The target was a B30.2/SPRY domain-containing protein from Clupeocephala.

Target sequence: SDARGGPAPDGRGSAGTELFFSPSDFSQLQLDENSMHRKLKLSNNNRKVTHVEEEQPYPHHPHRFDDWTYQLLCRNDLSGRCYWEVEWSGEVSISVSYRGIRRKGDSWECRFGMNHHSWSLWCDDTRYSVWHNKRETLLLSPPSGRVAVYVDCPAGSLSFFRVSSDSLIHLYTFNTTFTQPLYAGFTLWRSGLCPL

Starting minibinder sequence: MKKRVVILLDRRGDKVLFFAWEAEDDNEDNDVTGIIEYKPNYTREQYVKAVVSIAFPNGKFLKILSFRRMGGIYVVKAEIEDE

Backbone model:
Amino acid sequence: SDARGGPAPDGRGSAGTELFFSPSDFSQLQLDENSMHRKLKLSNNNRKVTHVEEEQPYPHHPHRFDDWTYQLLCRNDLSGRCYWEVEWSGEVSISVSYRGIRRKGDSWECRFGMNHHSWSLWCDDTRYSVWHNKRETLLLSPPSGRVAVYVDCPAGSLSFFRVSSDSLIHLYTFNTTFTQPLYAGFTLWRSGLCPL
Amino acid sequence: MKKRVVILLDRRGDKVLFFAWEAEDDNEDNDVTGIIEYKPNYTREQYVKAVVSIAFPNGKFLKILSFRRMGGIYVVKAEIEDE
């Protein structure tokens, strides 16, 4: 029978923050390795992203996120109507952004959801919230480890769903006007936040 | 008059970055960012009081309404009173 209870090859995601993409979603989005923060590591044929303690030896690049902005963007612009899913664990954001988002510096303006350039679903083990331009809408839906995104660029519509077994459960829809090409983006925060 | 404020706190080693604004104020020019020192024996309330004194100098901290962790940071709602 199916191996739903069995571990995936990367089934140790409970120990840290990870994203995982199916082959088709990976092919659609095409991660931009030149944007990846040095603490984000690729594995499983580049379809898994993990937040790690040891900086990866990525070369300097003007488009690379740095400092404490543990983010990456995808290379392909989204047009028309796009749909993708991502499995996640730990603490992540699943976002869309204009290309011009700030990449460098210790600034809240680099973070998905904290500026006019980006729209973001923040996910952790307790809940979801959505952010745009520093404004939060807290969602009370219990988290699952898989999120779906649907964007209709001409209509200005961006929708997030959680995926539960055999159904999509709507989380939130942003309605706006997109004035520039959009790109998928992701944040992978360090597990085990340093406490105050 | 009592006001609600939103404060984001992000600890980075020996620093705590903050982003603060009044919940009902749509004027983004009034949003405040900054950095305060991490002090291991400070309480959550002491951190919030420190940020309020910097970000809302004409306001007096009254109480924390919520203090929760989300997205690798702390999202805080607090109440202040105009002086």

All structures and effects on binding described here were computed predictions, not laboratory measurements.

## Mutant 1

The starting binder, as first template, received Glu28Gln and Tyr74Phe. Loop residue Glu28 had hydrogen-bonded to target His116, while Tyr74 in strand 5 lay against target Leu193 and Leu196. Predicted affinity was essentially unchanged, and neither substitution was kept. Gln28 engaged target Asn133 and Arg135 instead, and Phe74 retained only Leu196.

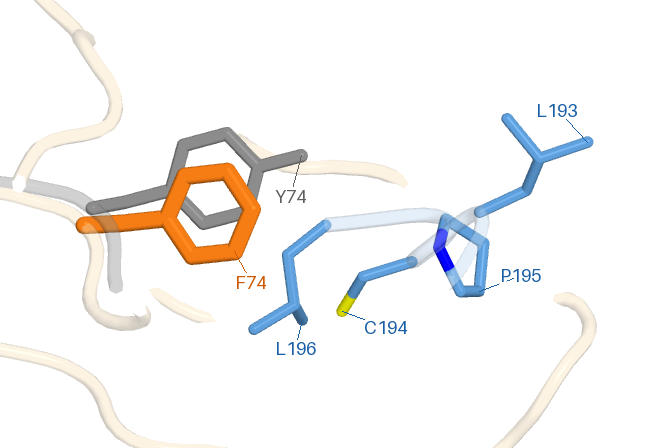
Tyr74Phe (old side chain gray, new orange) beside target Leu193, Cys194, Pro195 and Leu196 (blue). In every panel, a dashed line is a polar contact in that particular model; the text follows the consensus of the predictions, so the two can differ.

## Mutant 2

Leu8Gln replaced a strand 1 leucine that touched target Trp108 and Met114. The mutant ranked about level with the template and was set aside. Gln8 kept the Met114 contact and hydrogen-bonded to target Arg111, perhaps offsetting lost packing against Trp108.

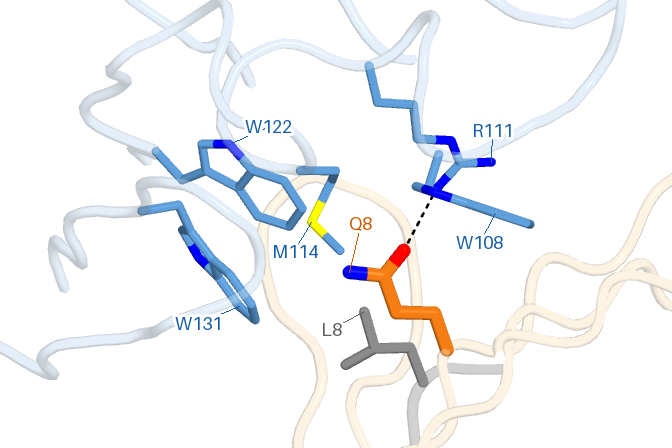
Leu8Gln with target Trp108, Arg111 and Met114.

## Mutant 3

Thr33Glu was paired with Gly72Asp. Thr33 in strand 3 had rested on target Trp108, and the backbone of loop residue Gly72 had hydrogen-bonded to target Glu91. Predicted affinity rose, and this mutant became the template. Glu33 still touched Trp108, while Asp72 met target Trp189 and formed a salt bridge with target Arg190. Binder Lys15 also paired with target Asp106, although binder Arg11 lost contacts. Better charge pairing may explain the gain, but neither substitution was tested alone.

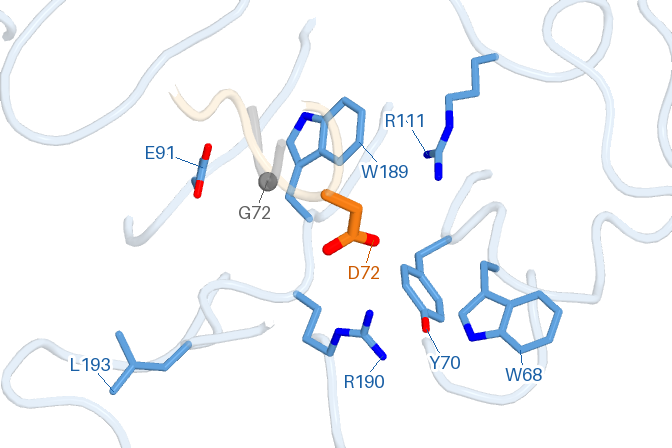
Gly72Asp with target Glu91, Trp189 and Arg190.

## Mutant 4

Asp10Glu and Leu17Glu altered strands 1 and 2. Asp10 had touched target Trp108 and paired with target Arg111, while Leu17 covered target Asp106, Ser107 and Trp108. The pair was predicted to destabilize the complex and was dropped. Glu10 kept only the salt bridge, Glu17 sat near the like-charged Asp106, and binder Lys15 lost its bridge to that residue. Repulsion and reduced packing probably both contributed.

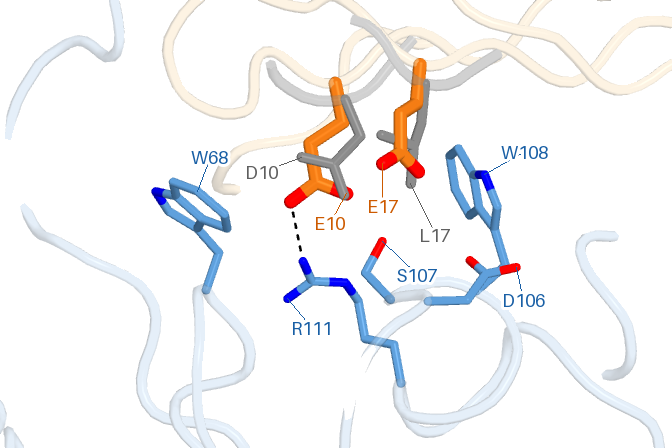
Asp10Glu and Leu17Glu with target Asp106, Ser107, Trp108 and Arg111.

## Mutant 5

Glu28Pro changed a loop residue that, in this template, hydrogen-bonded to target Asn133. The ranking hardly moved, so the template stayed. Pro28 made no consistent target contact, suggesting that the hydrogen bond was dispensable.

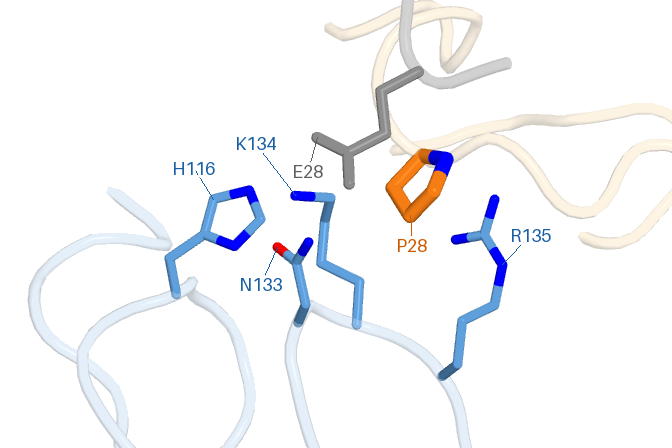
Glu28Pro with target His116, Asn133, Lys134 and Arg135.

## Mutant 6

This mutant combined Arg68Met in strand 4 with Gly71Ser in the following loop. Arg68 had formed a salt bridge with target Glu136 while lying near the like-charged target Arg127, and the Gly71 backbone had hydrogen-bonded to target Glu91. Predicted affinity fell sharply, and both substitutions were discarded. Met68 lay against Arg127 and Ser71 against target Trp189, but the bridge and hydrogen bond disappeared, and binder Met70 left target Trp131. The lost polar contacts, or a turn that needed glycine's flexibility, could account for the fall.

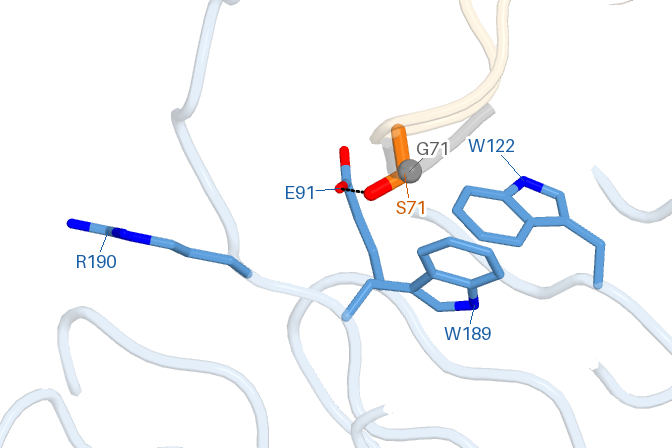
Gly71Ser with target Glu91, Trp122, Trp189 and Arg190.

## Mutant 7

Trp21Phe shrank a strand 2 aromatic residue that leaned on target Arg135. The mutant ranked higher and became the template. Phe21 kept that contact, and binder Glu33 moved off target Trp108. The smaller ring apparently sufficed, but the contacts did not explain the gain.

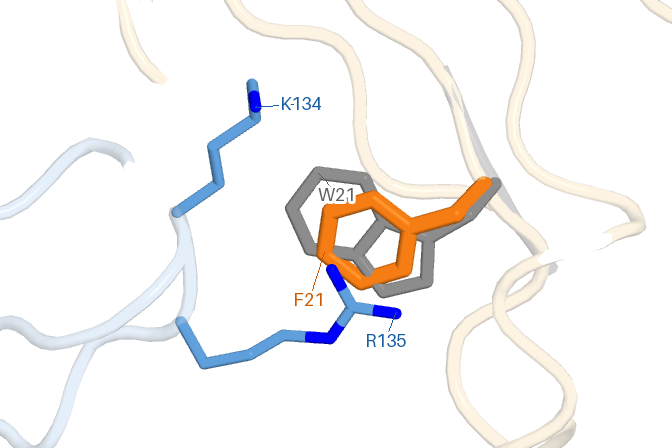
Trp21Phe with target Lys134 and Arg135.

## Mutant 8

Asp10Val removed the strand 1 acid that touched target Trp108 and paired with target Arg111. Predicted affinity held roughly steady, and the substitution was not adopted. Val10 touched only Trp108, so the Arg111 salt bridge appeared nonessential.

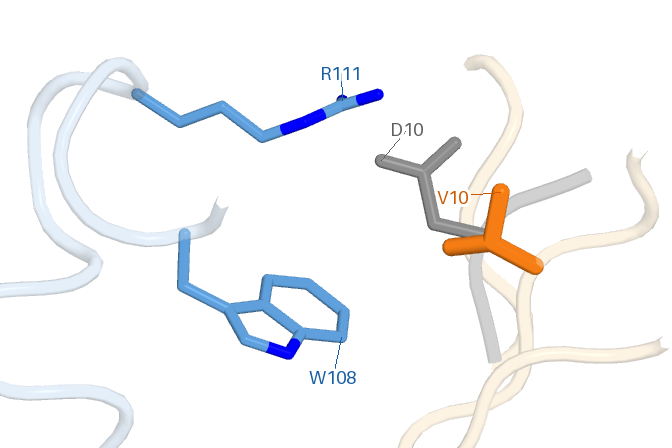
Asp10Val with target Trp108 and Arg111.

## Mutant 9

Leu17Ile reshaped the strand 2 side chain lying over target Asp106, Ser107 and Trp108. The mutant ranked alongside the template, which was retained. Ile17 still reached Asp106 and Trp108, suggesting that either aliphatic residue could cover this surface.

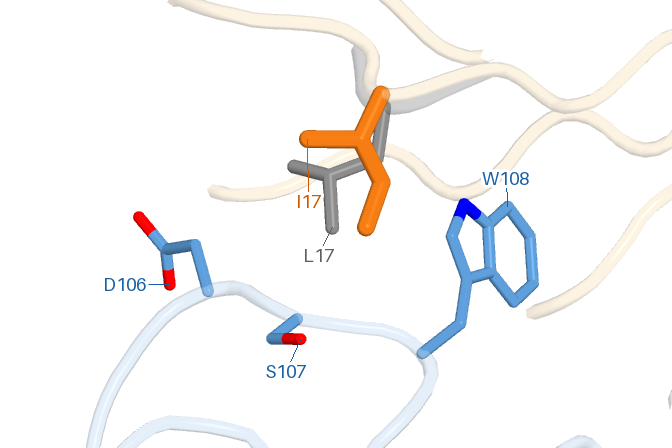
Leu17Ile with target Asp106, Ser107 and Trp108.

## Mutant 10

Lys77Asn altered a strand 5 residue with no persistent target contact. It was predicted neither to stabilize nor to destabilize the complex, and was left out. Asn77 likewise found no regular partner, as expected for a position outside the interface.

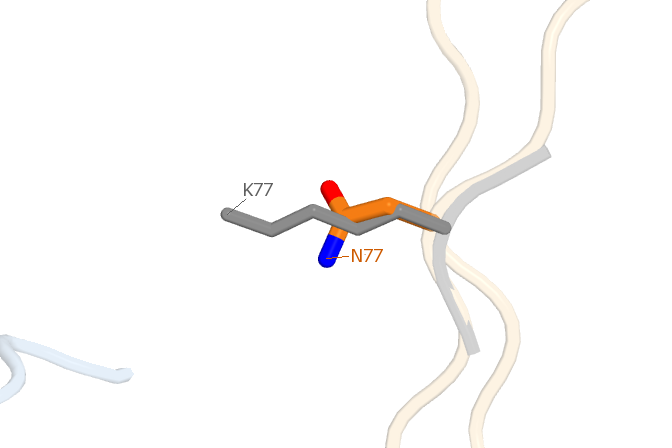
Lys77Asn, with no target residue near enough to be drawn.

## Mutant 11

Tyr74Trp enlarged the strand 5 ring resting on target Leu196. There was no appreciable change in predicted affinity, and tyrosine was kept. Trp74 touched the same leucine, so the extra ring area seemed to add little.

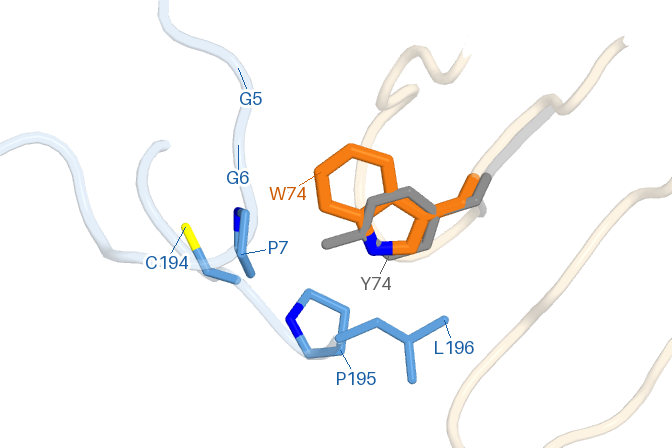
Tyr74Trp with target Cys194, Pro195 and Leu196.

## Mutant 12

Tyr47Ile in helix 1 accompanied Val75Ala in strand 5. The original residues had contacted target Leu196 and Trp131, respectively. This mutant ranked lower and was not carried forward. Both smaller side chains only grazed their partners, and binder Met70 also lost Trp131. Poorer hydrophobic packing was the likely cause, though the share of each substitution was unresolved.

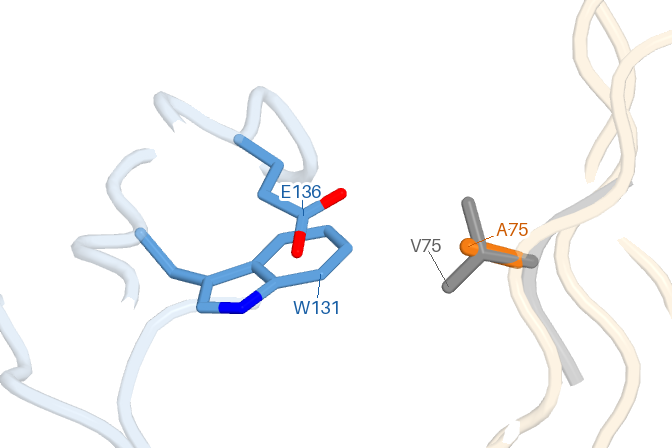
Val75Ala with target Trp131 and Glu136.

## Mutant 13

Phe19Ala removed a strand 2 ring that contacted target Trp108 and Lys134. The substitution was predicted to stabilize the complex and entered the template. Ala19 preserved both contacts, binder Phe21 reached Lys134, and binder Arg12 gained hydrogen bonds to target Thr69 and the backbone of target Gly105. Removing bulk may have let the binder's sheet settle more snugly.

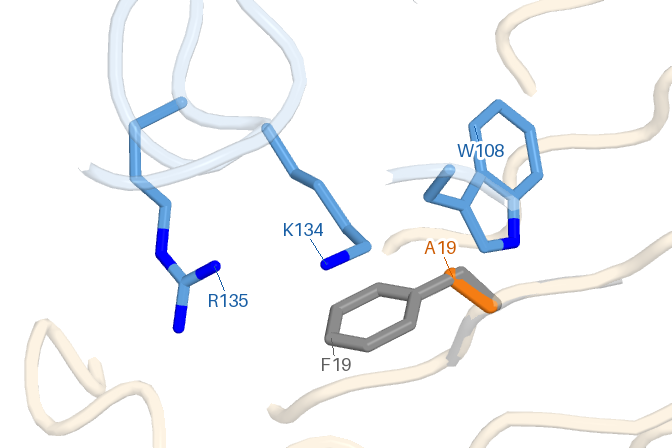
Phe19Ala with target Trp108, Lys134 and Arg135.

## Mutant 14

Phe18Leu changed a strand 2 residue whose backbone hydrogen-bonded to target Trp108. The ranking was much the same, and the template stood. Leu18 maintained the bond, which presumably depended little on the side chain.

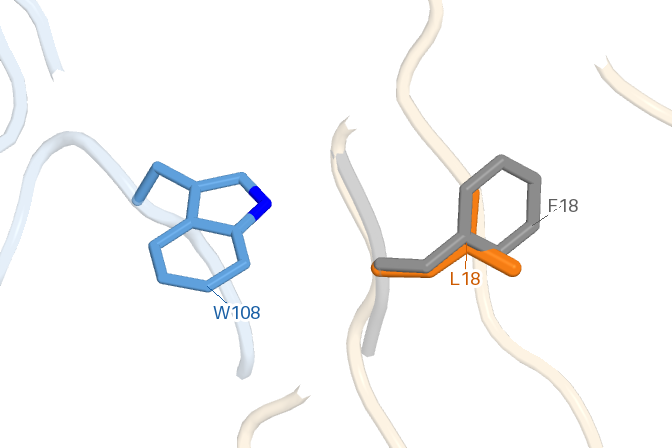
Phe18Leu with target Trp108.

## Mutant 15

Glu28Lys reversed the charge of the loop residue that touched and hydrogen-bonded to target Asn133. Predicted affinity stayed about the same, and glutamate was retained. Lys28 lay against target His116 and Asn133 without the hydrogen bond, again suggesting a permissive position.

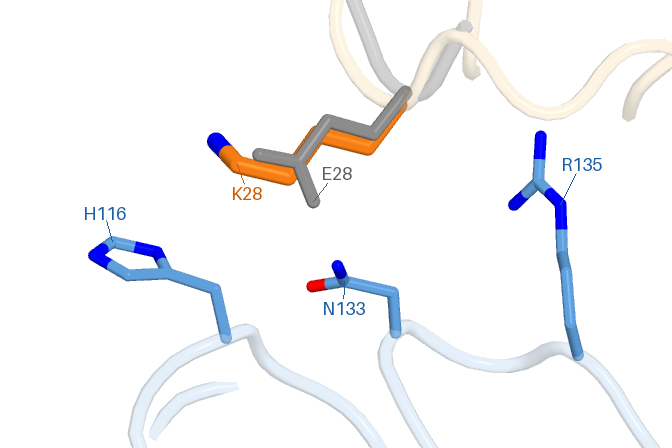
Glu28Lys with target His116, Asn133 and Arg135.

## Resulting design and target preferences

The best design carried Phe19Ala, Trp21Phe, Thr33Glu and Gly72Asp. It ranked far higher than the starting binder, and its interface was predicted with confidence.

Final sequence: MKKRVVILLDRRGDKVLFAAFEAEDDNEDNDVEGIIEYKPNYTREQYVKAVVSIAFPNGKFLKILSFRRMGDIYVVKAEIEDE

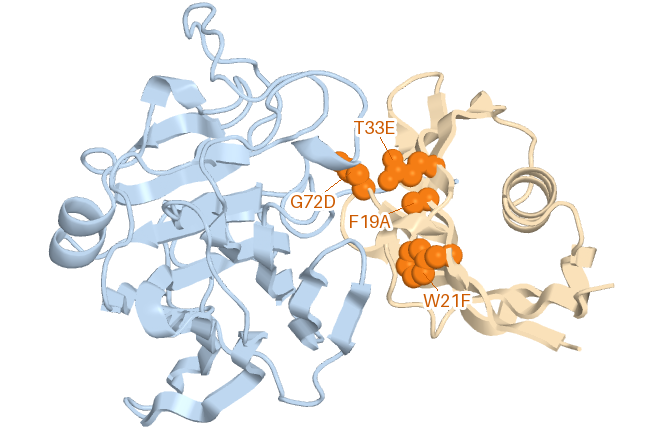
The final complex, with the target pale blue, the binder pale orange and the substituted side chains as orange spheres.

The predictions favored a binder that covered the target's tryptophans and Leu196 with nonpolar side chains. Binder Leu8, Leu17 and Ile73 met target Trp108, binder Met70 and Val75 met target Trp131, and binder Tyr47 and Tyr74 met target Leu196. Position 17 also accepted isoleucine, and position 74 other aromatic residues. Near target Lys134 and Arg135, less bulk was preferred: alanine at binder position 19 and phenylalanine at 21.

Around this core, the favored design paired binder Lys15, Arg68 and Arg69 with target Asp106, Glu136 and Glu91, respectively. Acids at binder positions 33 and 72 were favored together. In the final model, Glu33 bridged to target Lys134, while Asp72 rested on target Trp189 without its earlier salt bridge. Binder positions 18, 28 and 77 tolerated the substitutions tried.

On the evidence of paired substitutions only, the predictions argued against placing an acid at binder position 17 beside target Asp106, replacing binder Arg68 and Gly71, or shrinking binder Tyr47 and Val75.